Designing a minibinder for a Knr4/Smi1-like domain-containing protein

The starting design is a 69-residue minibinder that rests two helices and their connecting loop against its target, a Knr4/Smi1-like domain-containing protein.

Target: MTERWIKPLRGGWADKTVCDAIEAWEESSGIRLPEDYRAFMTRYNGGRVYPLMFTHTAREPGDAPNPTEHFVDPINDWDRVVTWRAELGDRLPKQCLVIGRDPGLIELILSLRPDDHGHVYSWVHNLGGAWSSSENDYLCRQAPSFRAFIEGLFENEDKDGHDYWDMQPREEEACRLEF

Starting binder: GKLTDEQIKKIVKYVVDEYFEMSEDPKSPGYRKLFFKSVNIPIDLILKRNPEKTREELLQMFKEEFNKQ

Computed backbone of the complex, before any changes:
């Protein structure tokens, strides 16, 4: 079992400004973040995690499941969460946040809706389609919580003789992921 | 509907630009390899609309855009 690590984004770890921004957002929106995600964000403010791989299972009604492997890059800092929420607008339900990405047009969605509060999904950003669009971009449920999502990430098994995907601890660049 | 060549170029540029904006080390061999696996999703979406295109030519477009960075 590979230990779990996190590297800071260019803005660094969370500070008081980030914590205050999240609190203000919860107050103005009337929406509470799940405790595990809030704990992660108030400690790290996003980051590059390792292990980093997840599976997205694309399917249309009637199709056989077709799982593909993808990578988190990154878990978004709070400013990016707010920016992506605004950019996606009505394409996502209002009580959902974009908390991370795979660069192949996959968004990682945290639900804040009463019925599935804290669930994490992956969603293919179908060239302008909406979440519930009939245009084939279905949600893939990743985990019932953010913590479960992080704990479900697996290692990149492509080991073509190089350690180029290496977040092994050089202590000045990464720390153990605990939240 | 079918995408124009201009629309395809904009999609390719958008995907590559977003990757370079967000990734901390976009040119490292590991990240680069994973990125080019992930572009199969936008390629599949384009091919669905434009079946006359080939995966190889679309992948080449992503490589060329990547190398402009």
């Amino acid at each position: 079992m590979t230990e779990r690590w996190i590297k800071p984004l260019r803005g660094g770890w969370a500070d008081k400004t980030v914590c205050d921004a999240i609190e203000a957002w919860e107050e103005s929106s009337g929406i509470r973040l799940p405790e595990d995600y809030r704990a992660f964000m108030t400690r790290y403010n996003g980051g590059r995690v390792y292990p980093l791989m997840f599976t997205h299972t694309a399917r249309e009604p009637g199709d056989a499941p077709n799982p593909t492997e993808h990578f988190v890059d990154p878990i978004n800092d709070w400013d990016r969460v707010v920016t992506w929420r605004a950019e996606l607008g009505d394409r996502l339900p209002k009580q959902c946040l974009v908390i991370g990405r795979d660069p192949g047009l996959i968004e990682l969605i945290l639900s804040l809706r009463p019925d599935d509060h804290g669930h994490v999904y992956s969603w293919v950003h179908n060239l302008g389609g909406a979440w519930s669009s009939s245009e084939n971009d279905y949600l893939c449920r990743q985990a019932p919580s953010f913590r479960a999502f992080i704990e479900g990430l697996f290692e990149n098994e492509d080991k073509d003789g190089h350690d180029y995907w290496d977040m092994q601890p050089r202590e000045e660049e990464a720390c153990r992921l605990e939240f | 509907g079918k995408l124009t060549d201009e629309q395809i170029k904009k999609i390719v540029k958008y995907v590559v630009d977003e990757y370079f904006e967000m990734s901390e080390d976009p040119k490292s061999p590991g990240y680069r390899k994973l990125f080019f696996k992930s572009v199969n999703i936008p390629i599949d979406l384009i091919l669905k609309r434009n079946p006359e295109k080939t995966r190889e030519e679309l992948l080449q477009m992503f490589k060329e855009e990547f190398n402009k960075q």

The first helix lies along target P103, L105 and L127, the loop reaches target R48 and D73, and the second helix runs from target F71 past D102 to L127. All structures and binding effects here are computed, so experiments might show something different. Each step makes substitutions in the baseline, the best binder so far; since they come in groups, individual effects remain uncertain.

Problem: Binder E21 has no steady partner, and L34 rests on target M53 and F71. Will the target be bound less tightly after E21->K and L34->F?

Solution: Yes, less tightly, the model predicts. K21 stays unpaired, F34 only grazes target D160, and the binder shifts. The ring may fit poorly where leucine sat.

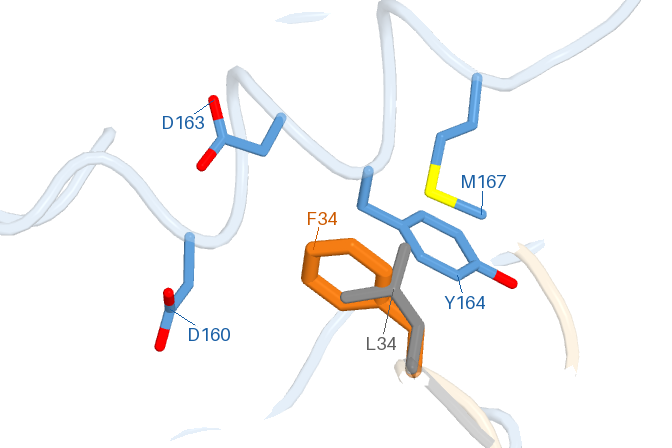
L34->F near target D160 and Y164, with the old binder overlaid on the new pose, the old side chain gray, the new orange and target residues blue. The close-ups each come from a single predicted structure, whose polar contacts are dashed; the text counts only contacts that most of the models share.

Problem: Binder E21 is unpaired, while E24, in the loop, leans on target R48. Is the binder improved by E21->A and E24->L?

Solution: It appears not; predicted binding worsens. A21 brushes target R10, and L24 meets target L9, R10 and R48. Losing negative charge near these arginines may outweigh the added contact.

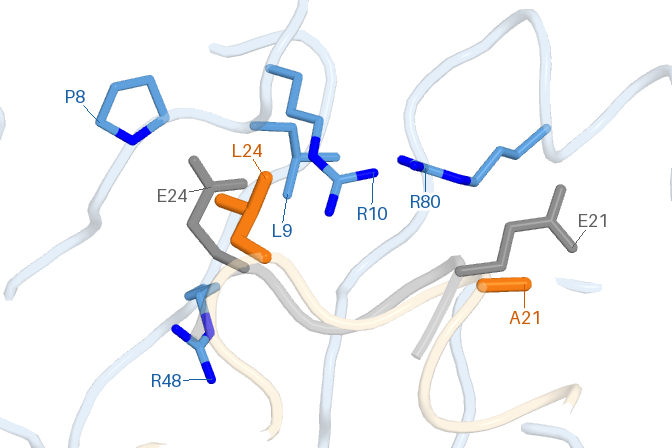
E24->L and E21->A beside target L9, R10 and R48.

Problem: Binder Y19 lies against target P103, and E21 is free. Should the variant with Y19->R and E21->K be considered a downgrade from the baseline?

Solution: Yes, a predicted downgrade. R19 still reaches P103, but the binder moves and its L34 leaves target M53. An aromatic ring probably suits proline better than a charged chain does.

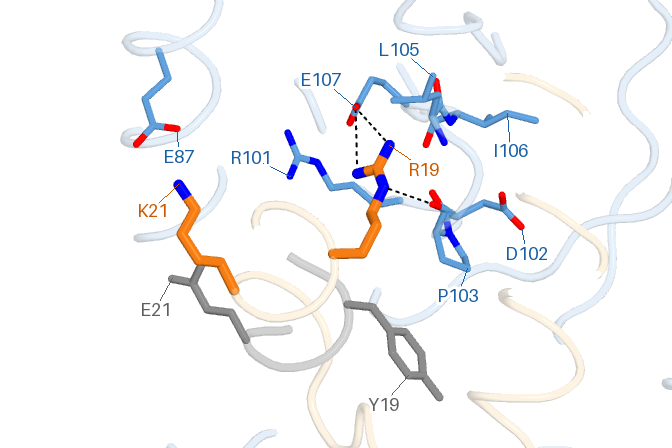
Y19->R and E21->K with target R101 and P103.

Problem: In the first helix, V15 touches target L105 and Y19 touches target P103. Any binding penalty from V15->Y and Y19->N?

Solution: Yes, a large computed penalty. The binder cannot be placed reliably, so contacts offer no explanation.

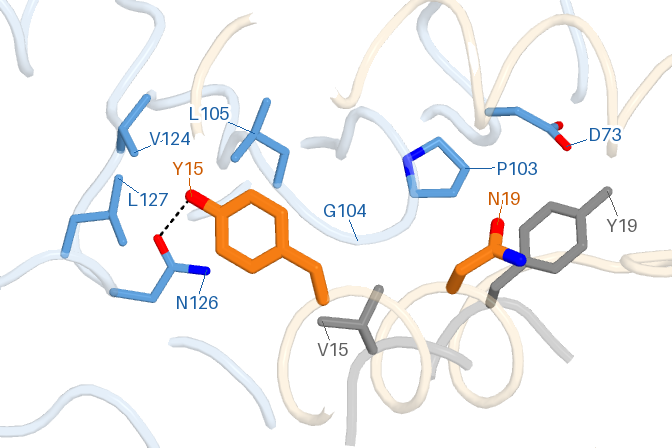
V15->Y and Y19->N with target P103 and L105.

Problem: Binder M22 touches target R80, while Y31 hydrogen-bonds to target R48 and lies against F71 and D73. Does the variant with M22->Q and Y31->K retain, exceed or fall short of the baseline's binding?

Solution: It exceeds it in the prediction, and both substitutions carry forward. Q22 makes a backbone hydrogen bond with R48, while K31 forms a salt bridge with D73 and touches target W165. These polar pairings plausibly help, as may a new contact between binder R49 and target L127.

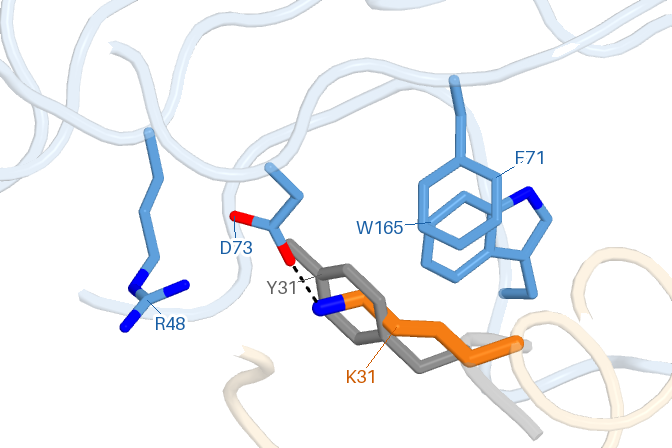
Y31->K among target R48, F71, D73 and W165.

Problem: Binder E21 now forms a salt bridge with target R80, and K37 grazes target D158. Will the target be held less tightly after E21->Y and K37->R?

Solution: Yes, far less tightly, as modelled. R37 pairs with target E69, but Y21 finds no partner, and the shifted binder loses contacts with target R48 and K7. Breaking the R80 bridge is a possible cause.

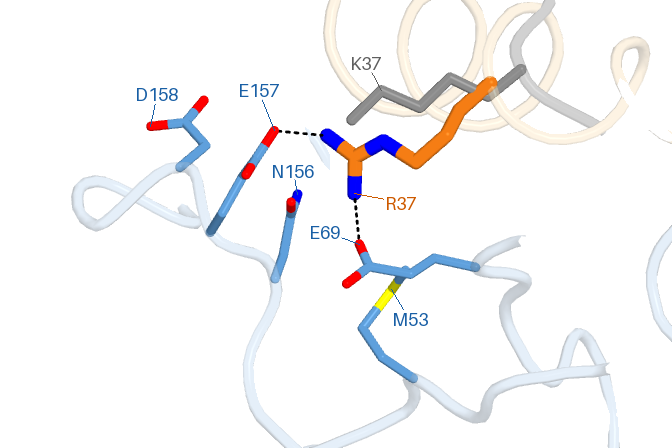
K37->R near target E69 and D158.

Problem: Binder E18 forms a salt bridge with target R101, and loop residue D25 touches target Y164. Do E18->Q and D25->L improve the binder?

Solution: It appears not; predicted binding worsens sharply. No dependable pose emerges, so blaming the lost charge pair is only a guess.

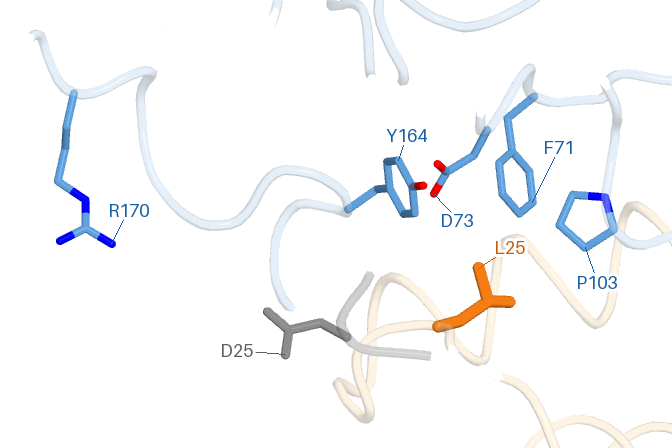
D25->L with target Y164 and R170.

Problem: Binder K10 and V16 make no lasting target contact, while I41 sits against target H70, G104 and V124. Do K10->R, V16->I and I41->L amount to a downgrade?

Solution: No, a predicted upgrade, and all three join the baseline. R10 and I16 remain out of contact, while L41 settles against target T68, H70 and I106. Leucine's shape may fit this patch better, though the other two could act indirectly.

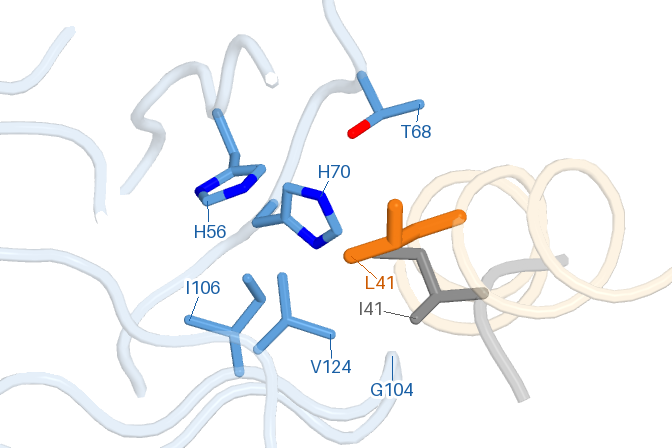
I41->L among target T68, H70 and I106.

Problem: Binder Q22 rests on target W84, and G30 skims target D163 and D166. Any binding penalty from Q22->R and G30->R?

Solution: None predicted, and no bonus either, so neither is kept. R30 forms a salt bridge with D166, but R22 approaches target R80 and R101. Attraction and repulsion may cancel.

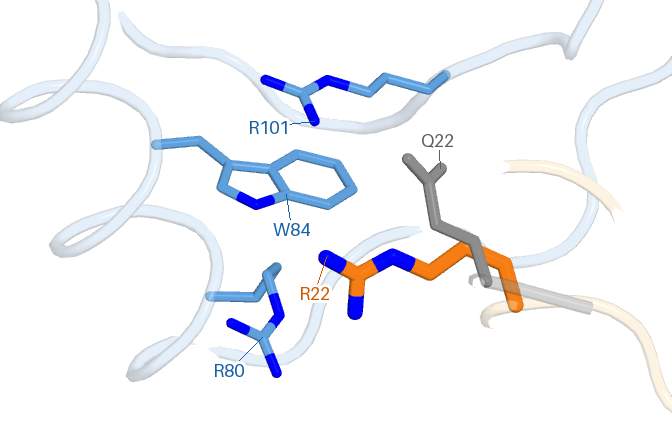
Q22->R beside target R80, W84 and R101.

Problem: Binder Y19 and F35 both touch target P103, while S28 brushes target D166. Determine whether binding with Y19->H, S28->F and F35->Y matches, exceeds or falls short of the baseline.

Solution: It falls far short in the model. H19 and F28 keep the same partners, but Y35 leaves P103 for target F71, H162, Y164 and M167 as the binder shifts. Its hydroxyl may be unwelcome beside the proline.

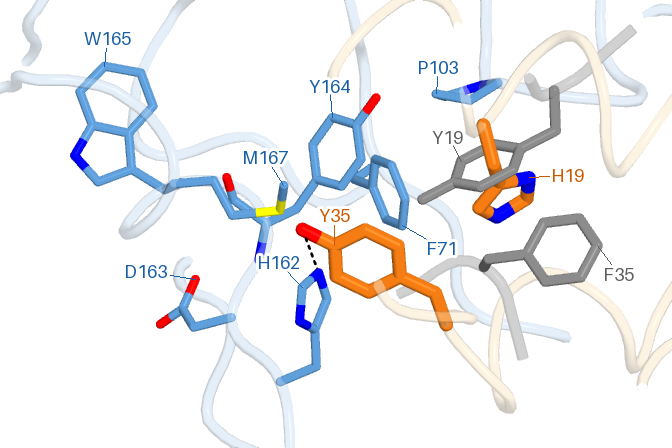
F35->Y and Y19->H with target F71, P103 and Y164.

Problem: In the second helix, D44 grazes target T68, and L45 lightly touches target L105 and V124. Will the target be bound less tightly after D44->K and L45->M?

Solution: No, about as tightly by prediction, and the baseline stands. K44 hydrogen-bonds to the backbone of target N66, and M45 meets target V124 and Y138. This stretch seems to accommodate flexible side chains without profiting.

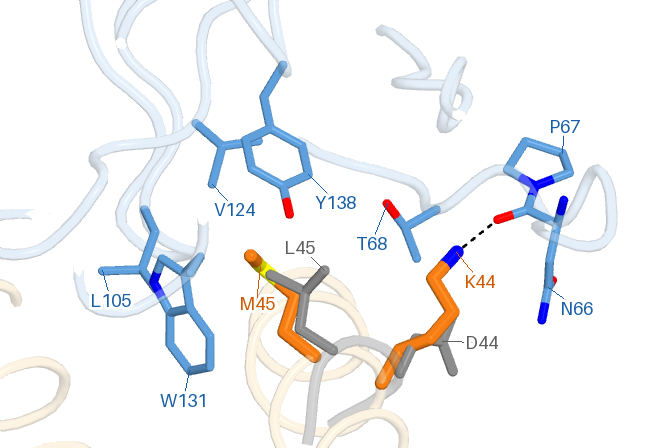
L45->M and D44->K near target N66, V124 and Y138.

Problem: Binder V15 touches target L105, K31 pairs with target D73, and L34 contacts target M53, F71 and N156. Is the binder improved by V15->F, K31->L and L34->W?

Solution: It appears not; computed binding is much worse. F15 spreads onto target G104 and L127, L31 meets Y164, and W34 lies against F71 and P103. The D73 bridge disappears, as does binder S38's hydrogen bond to target D102. The larger rings may force the accompanying change of pose.

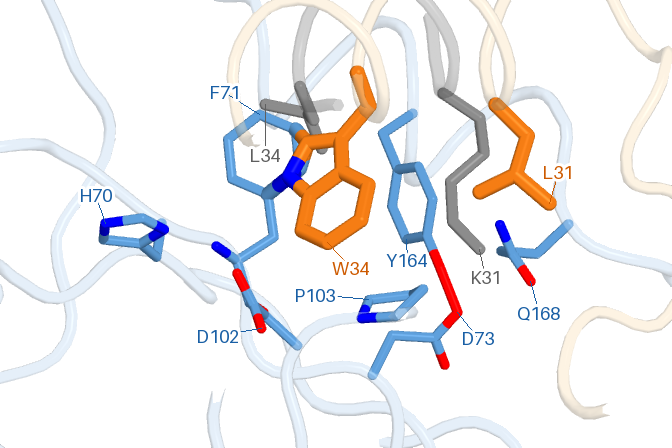
L34->W and K31->L with target F71, D73 and P103.

Problem: Binder E18 and K48 form salt bridges with target R101 and D63 respectively, and D44 skims target T68. Should a step making E18->Q, D44->P and K48->Q count as a downgrade?

Solution: Yes, a steep predicted downgrade. Q18 hydrogen-bonds to R101, P44 touches target E60, and Q48 hydrogen-bonds to target R59 and D137. Both bridges are gone, and proline probably strains the helix.

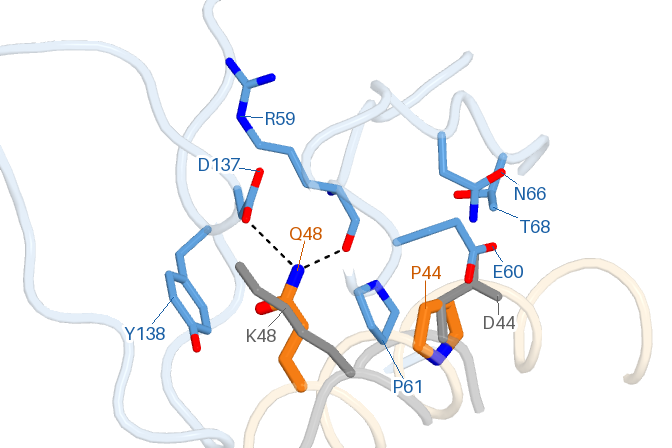
K48->Q and D44->P near target R59, E60 and D137.

Problem: Binder F35 touches target P103, L41 contacts target T68, H70 and I106, and L45 grazes target L105 and V124. Any penalty from F35->W, L41->P and L45->V?

Solution: Yes, a heavy one is predicted. There is no trustworthy pose to interpret, though proline may disrupt the second helix.

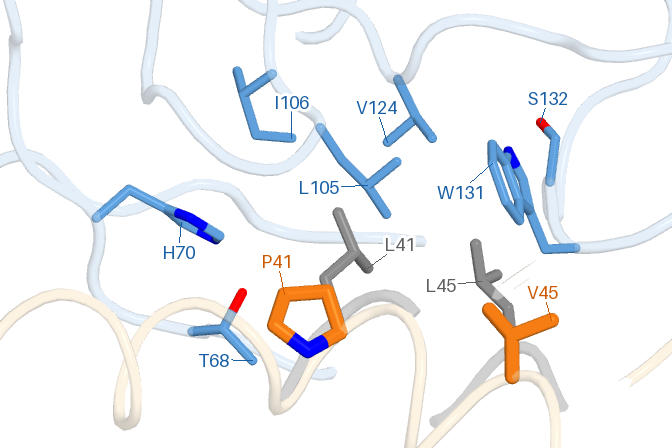
L41->P and L45->V with target H70, I106 and V124.

Problem: Binder K37 pairs with target E69, and K48 with target D63. Does the variant with K37->R and K48->E retain, exceed or fall short of the baseline's binding?

Solution: It roughly retains it in the model, and neither substitution is adopted. R37 keeps the bridge and hydrogen-bonds to target N156, perhaps offsetting repulsion between E48 and D63. This suggests E21->Y was the costlier substitution when it accompanied K37->R.

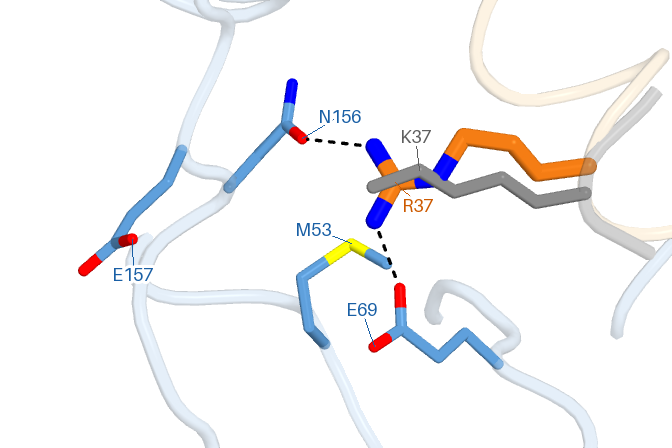
K37->R beside target E69 and N156.

Problem: Binder Y14 lies on target L105 and L127, and F35 on target P103. Will the target be bound less tightly after Y14->F and F35->M?

Solution: Yes, much weaker binding is expected. The binder moves, F14 loses steady contact, and M35 turns to target F71, D163 and Y164. Giving up both nonpolar footholds likely contributes.

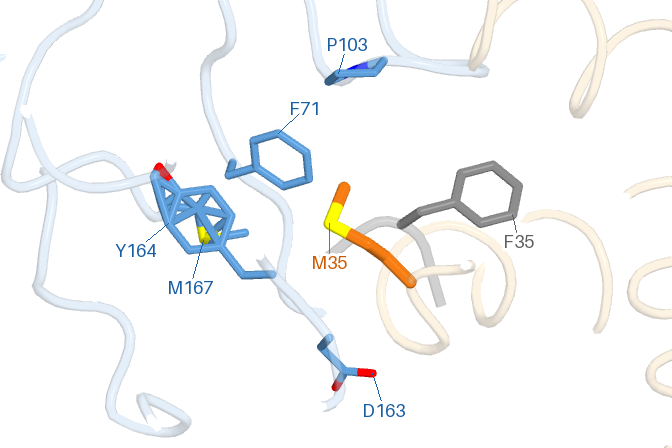
F35->M with target F71, P103 and Y164.

Problem: Binder S28 brushes target D166, and F35 rests on target P103. Should the variant with S28->L and F35->L be considered a downgrade?

Solution: No, a predicted upgrade, and both are kept. L28 meets target Y164, L35 stays on P103, and binder L41 and L45 gain contacts. Leucine may preserve the proline contact with less bulk while the loop adds nonpolar packing.

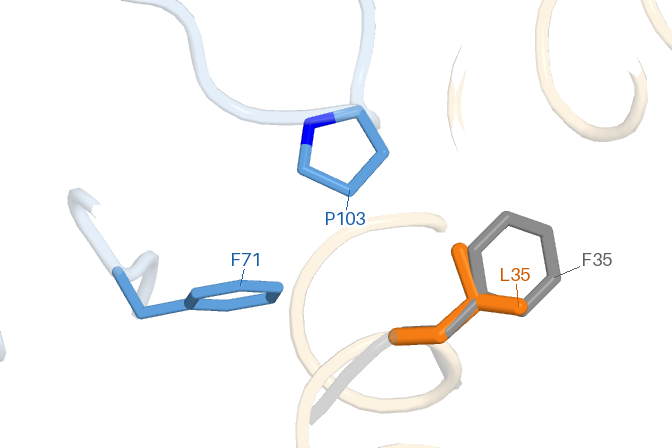
F35->L beside target F71 and P103.

The best design overall carries K10->R, V16->I, M22->Q, S28->L, Y31->K, F35->L and I41->L. Its interface is confidently modelled, and it is predicted to bind far better than the start.

Final binder: GKLTDEQIKRIVKYVIDEYFEQSEDPKLPGKRKLLFKSVNLPIDLILKRNPEKTREELLQMFKEEFNKQ

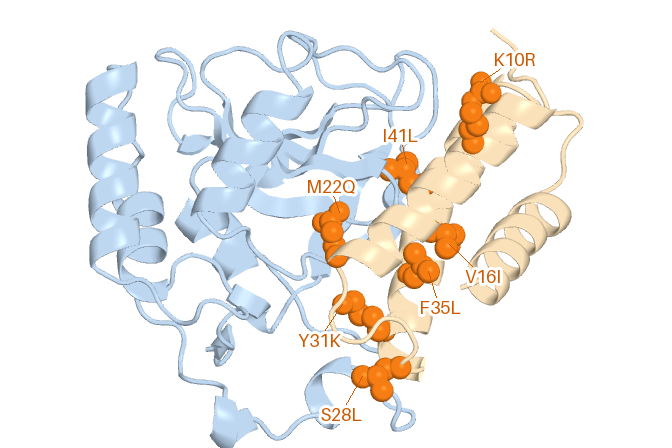
The final complex, with the target pale blue, the binder pale orange and side chains changed from the start as orange spheres.

The predictions favor nonpolar cover over target P103 to I106 and nearby L127. The binder supplies it with I11, Y14, V15, Y19, P42 and leucines at 35, 41 and 45, while its L34 covers target M53 and F71 and its L28 meets target Y164. Around this core they favor complementary polar side chains: binder E18 and E24 opposite target R101 and R48, binder S38 bonded to target D102, and binder lysines at 31, 33 and 37 facing target D73, D158/D160 and E69.

Judging from grouped substitutions, the predictions argue against large rings at binder positions 15 and 34, replacing Y19, removing the acids at 18, 21 and 24, and placing proline at 41 or 44. At 35 they favor a side chain that stays on target P103, as leucine and phenylalanine do and tyrosine and methionine do not.